Designing a nanobody against a Bdellovibrio MarR-type protein

How does a binder grip a surface where aspartates, an asparagine and a histidine lie among small nonpolar patches? Polar groups are comfortable in water, so covering them means offering something in return. That is the problem posed by our target, an HTH MarR-type domain-containing protein from Bdellovibrio.

The target's sequence is: MSNEIPESLRLFLRRNINSVSLLDVLFLLKRGAPQTWSPEELSVEMRTNKSYAASQLAELQALNLIHLDGTKYIYDPSPQDREMIEALESLYNSRRSTVINFIYSQPIDSIRDFADAFKIKKD

Our starting nanobody is: QVQLQESGGGLVQAGGSLRLSCAASGITLRNNRIAWYRQTPGKQRERIAIIFIAGFISYVDSVKGRFTISRDDAKNTMYLQMNSLIPEDTAVYYCNLQKFSYGSSEEFWGRGTQVTVSS

Every structure and outcome here is computed, so treat them as plausible predictions that no measurement has checked. Residues are numbered sequentially along each chain, without an antibody scheme. Each candidate carries edits to the template, the best nanobody so far.

We begin in CDR1 with N31→I, which ranks far worse than the starting template. Asparagine rests against target P79, whereas with isoleucine the nanobody cannot be placed reliably. A greasy side chain might seem a natural partner for proline, so that contact does not explain the loss.

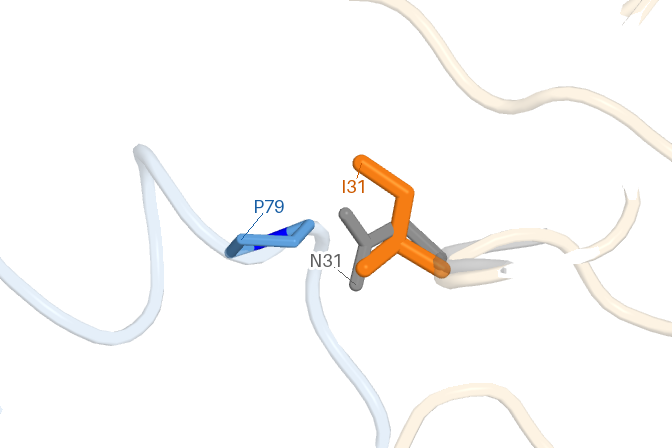
N31→I is overlaid on the template's pose near target P79, with the old side chain gray, the new one orange and target residues blue. These views use one predicted model apiece and draw its polar contacts as dashes; a bond that most other predictions lack is treated as absent in the text.

Next come F52→M, S58→F and Y102→P, and the modelled interaction gets weaker. In the template's CDR2, F52 lies against target D69, I74 and D76, and S58 hydrogen-bonds to D69. In CDR3, Y102 touches and hydrogen-bonds to target R15. The candidate's pose is uncertain, and any of these edits could be responsible.

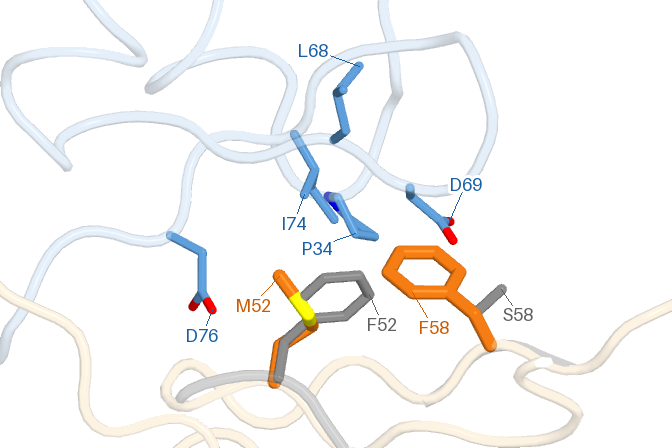
F52→M and S58→F are overlaid on the template's pose near target D69, I74 and D76.

Pairing I34→V with Y102→G is predicted to impair binding severely. Binder I34, in CDR1, has no lasting target contact, while glycine removes the ring beside target R15. No dependable pose emerges, and we cannot separate the missing ring from an effect within the nanobody.

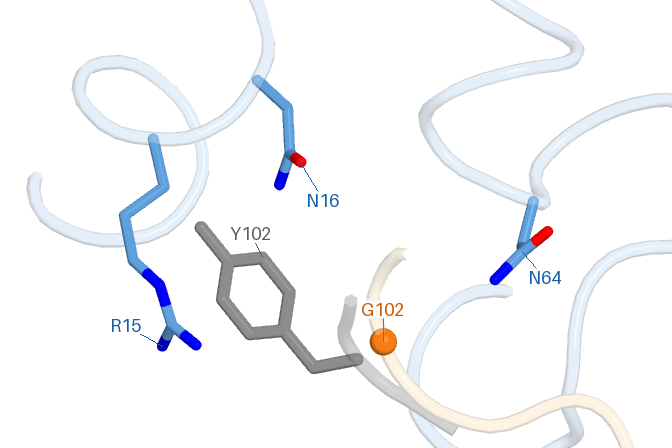
Y102→G is superimposed on the template near target R15, N16 and N64.

What about Y102→F alone? It ranks far worse. Phenylalanine keeps the ring that meets target R15 in the template but lacks the hydroxyl, and its placement is unresolved. Perhaps a wholly nonpolar ring is a poor neighbour for this charged patch.

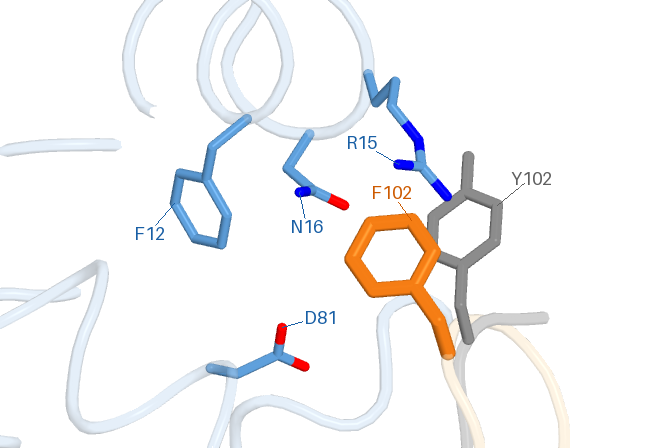
Y102→F is overlaid on the template's pose beside target F12, R15, N16 and D81.

With F52→N, A54→E and S104→Y, the modelled interaction gets much weaker. The template packs through F52 and makes backbone hydrogen bonds from A54 to target D76 and from S104 to target N64. Losing the ring or bringing glutamate near aspartate could be costly, though without a trustworthy pose these remain guesses.

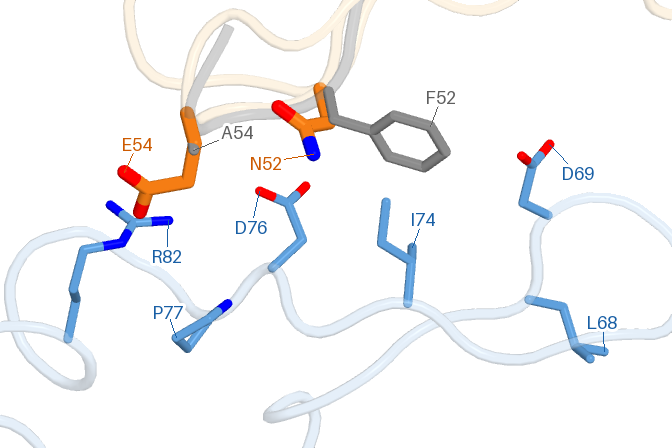
A54→E and F52→N are superimposed on the template near target D69, I74 and D76.

The CDR3 edit G103→V ranks far worse. Glycine only grazes target N64, and the valine candidate has no clear binding position. Valine branches right beside the backbone, which may suit this loop's shape poorly.

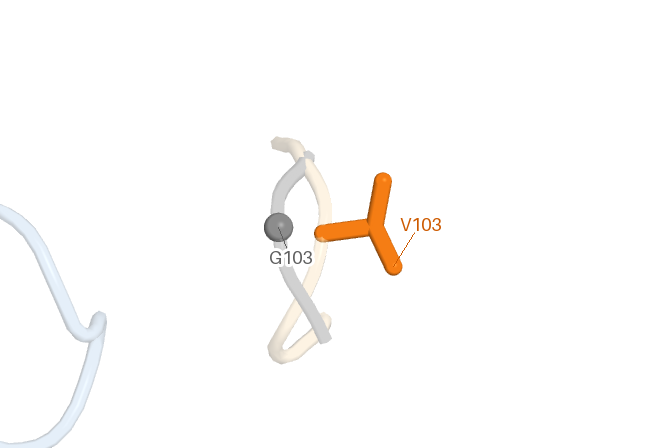
G103→V is overlaid on the template's pose, with no target residue near enough to draw.

Combining N31→V, I53→V and S104→G makes the modelled interaction far weaker, so the starting nanobody remains our template. There, N31 meets target P79, I53 leans on target D76 and bonds to it through the backbone, and S104 bonds to target N64. The candidate cannot be positioned with confidence, and no single edit can be blamed.

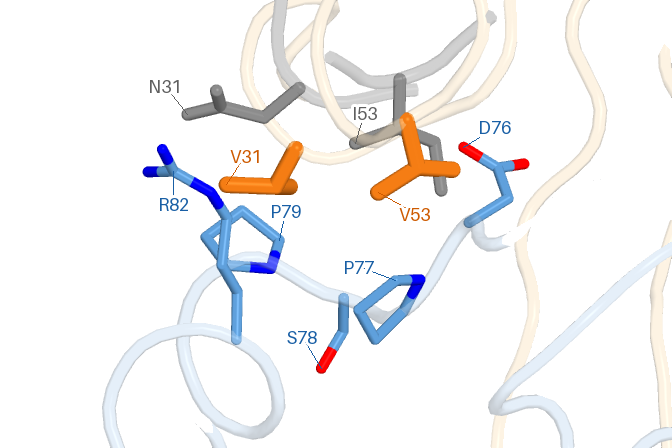
I53→V and N31→V appear near target D76, P77, S78 and P79.

In CDR3, S104→N is predicted to improve binding. Both serine and asparagine make a backbone hydrogen bond to target N64, so the contacts leave the gain unexplained. This candidate becomes the template.

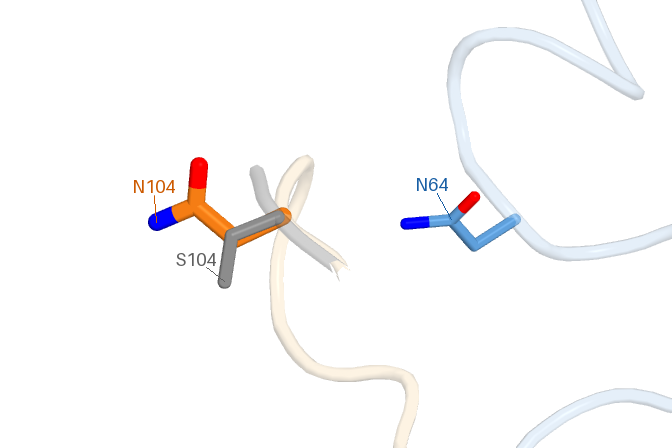
S104→N is shown beside target N64.

Now take R33→L, A54→S and Y102→G together. The candidate ranks better, and all three edits join the template. In CDR1, arginine only brushes target H67, L68 and D76, whereas leucine settles against H67. Serine 54 keeps the backbone bond to target D76 and adds a second hydrogen bond, as a small hydroxyl beside a carboxylate readily can. Glycine 102 gives up tyrosine's packing against target R15. Elsewhere, binder F52 gains contact with target H67, and binder F56 loses contact with target A33. The gains around H67 and D76 may outweigh the losses, although no edit is isolated. Evidently Y102 is dispensable in this setting.

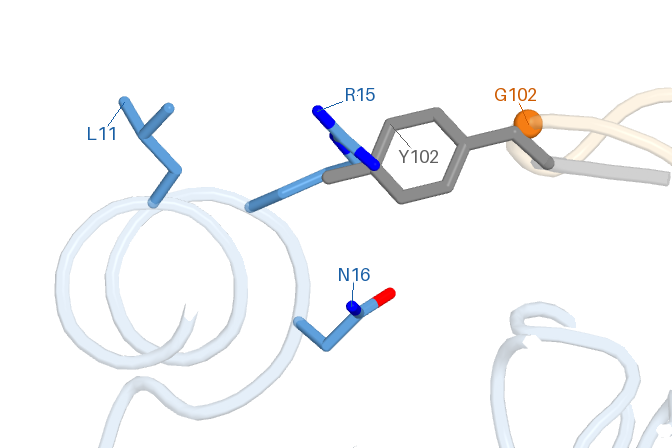
Y102→G is shown near target L11, R15 and N16.

On this template, F52→Y ranks far worse. Phenylalanine nestles among target H67, L68, D69, I74 and D76, while the tyrosine candidate has no reliable pose. With so many neighbours around the ring, there may be no room for even a hydroxyl.

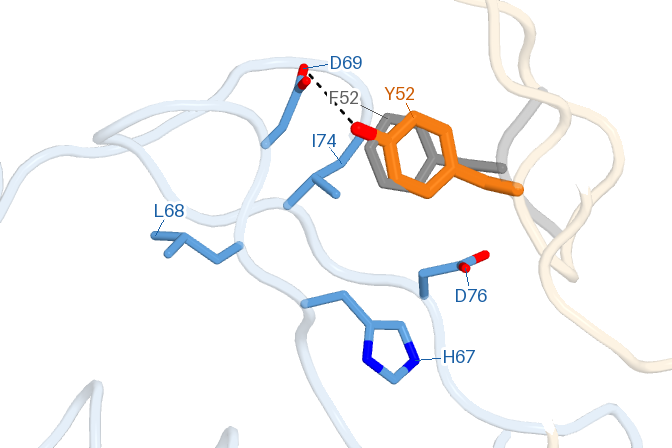
F52→Y appears among target H67, L68, D69, I74 and D76.

With S58→D, the modelled interaction gets much weaker. Serine hydrogen-bonds to target D69, and with aspartate the placement becomes uncertain. The likely reason is that a hydrogen-bond donor has given way to a negative charge facing another negative charge.

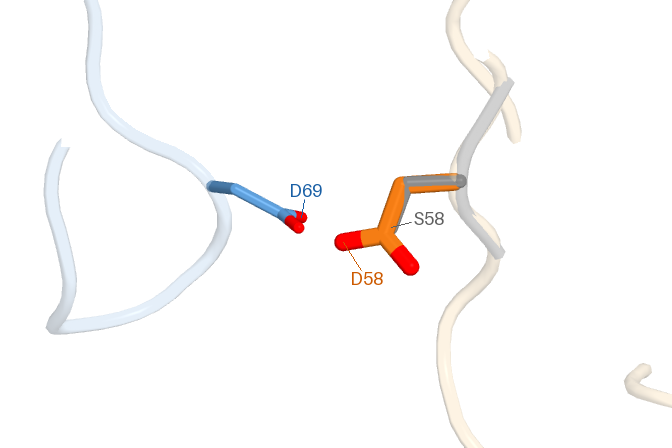
S58→D is overlaid on the template's pose beside target D69.

The combination of N31→R, S54→G and F100→P is predicted to impair binding greatly. Arginine fails to keep asparagine's contact with target P79. Glycine retains the backbone bond to target D76 but loses serine's additional one. In CDR3, phenylalanine covers target N64 and H67, whereas proline reaches only N64. All three loops give something up, and each loss may contribute.

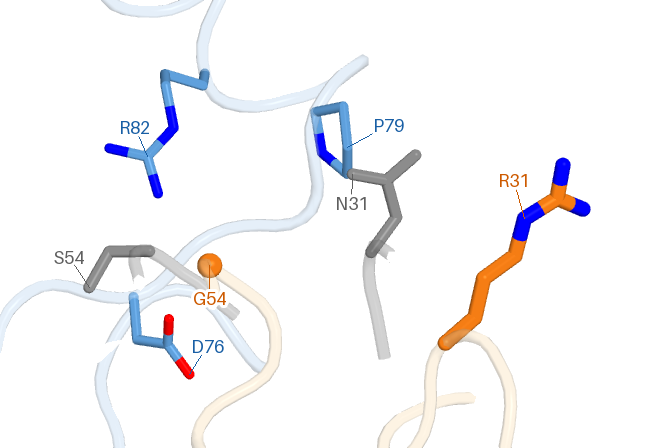
S54→G and N31→R are shown near target D76, P79 and R82.

What happens with L33→A and F100→V? The candidate ranks far worse. Alanine loses leucine's hold on target H67, and valine keeps target N64 but also lets go of H67. Even the unedited binder F52 loses target H67 and L68. This suggests that the larger side chains enclose the histidine together and support one another's packing.

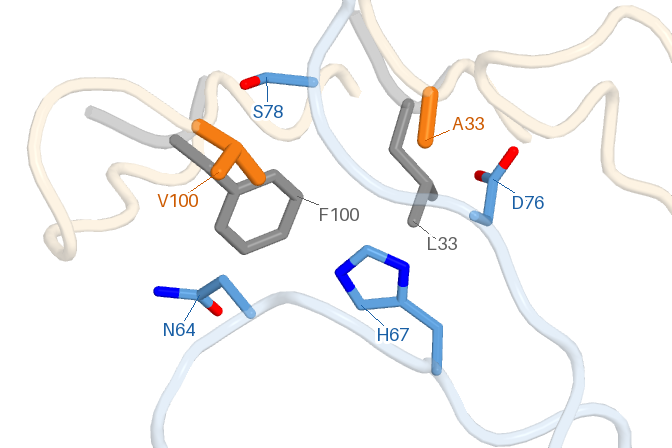
F100→V and L33→A appear near target N64, H67, D76 and S78.

With I53→K, S58→G and N104→T, the modelled interaction is far weaker. In the template, I53 lies along target D76, P77 and S78 with a backbone bond to D76, S58 bonds to target D69, and N104 makes its backbone bond to target N64. Lysine may pack less neatly than isoleucine, and glycine has no hydroxyl to offer, but the pose is too doubtful to identify a cause.

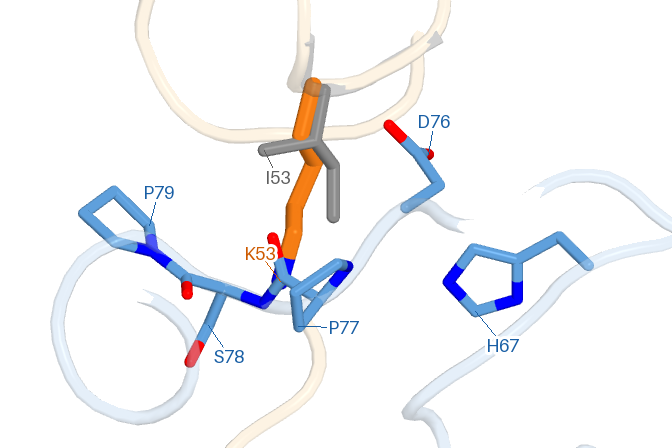
I53→K is superimposed on the template near target D76, P77 and S78.

Pairing F56→Y with G103→Y makes the modelled interaction stronger, and both edits are kept. In CDR2, tyrosine 56 rests on target P34 and I74 just as phenylalanine does. At position 103, glycine merely skims target A62 and N64, whereas tyrosine lies against A62 and L63, nonpolar residues of a helix. A flat ring may cover this patch without valine's branching beside the backbone. That is a plausible source of the gain, although neither edit is tested alone.

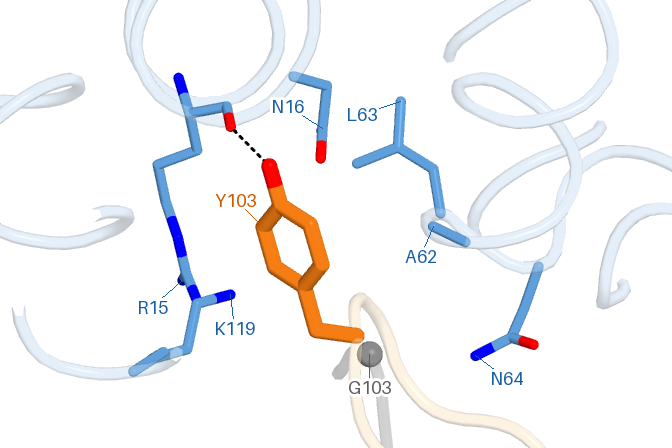
G103→Y is shown near target A62, L63 and N64.

This last candidate is the best overall and ranks far better than the start, with a confidently predicted interface. It carries R33→L, A54→S, F56→Y, Y102→G, G103→Y and S104→N.

Its sequence is: QVQLQESGGGLVQAGGSLRLSCAASGITLRNNLIAWYRQTPGKQRERIAIIFISGYISYVDSVKGRFTISRDDAKNTMYLQMNSLIPEDTAVYYCNLQKFSGYNSEEFWGRGTQVTVSS

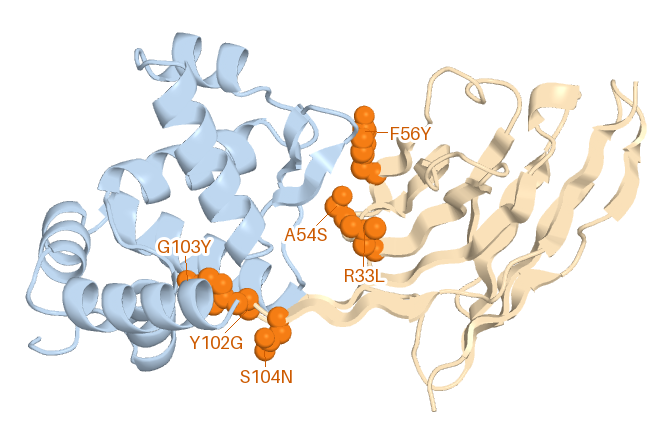
The final complex has the target in pale blue and the binder in pale orange, with side chains that differ from the start as orange spheres.

So what does this target want from a binder? The predictions favor phenylalanine at binder position 52, against the target's strands, with leucine at 33 and phenylalanine at 100 joining it around target H67. They favor small hydroxyl groups facing the aspartates, with S54 at target D76 and S58 at target D69. Around this core, they favor keeping N31 against target P79 and I53 along target D76, with aromatic rings at 56, over target P34 and I74, and at 103, over target A62 and L63. Binder G102 and N104 hold target N64 through backbone hydrogen bonds, and framework R47 bonds to the backbone of target L68.

The predictions argue against tyrosine at binder position 52, an acid at 58, isoleucine at 31, phenylalanine at 102, valine at 103, and shrinking 33 and 100 together. Overall, they favor a binder that covers the histidine and the nonpolar patches closely while giving each nearby aspartate a hydrogen-bonding partner.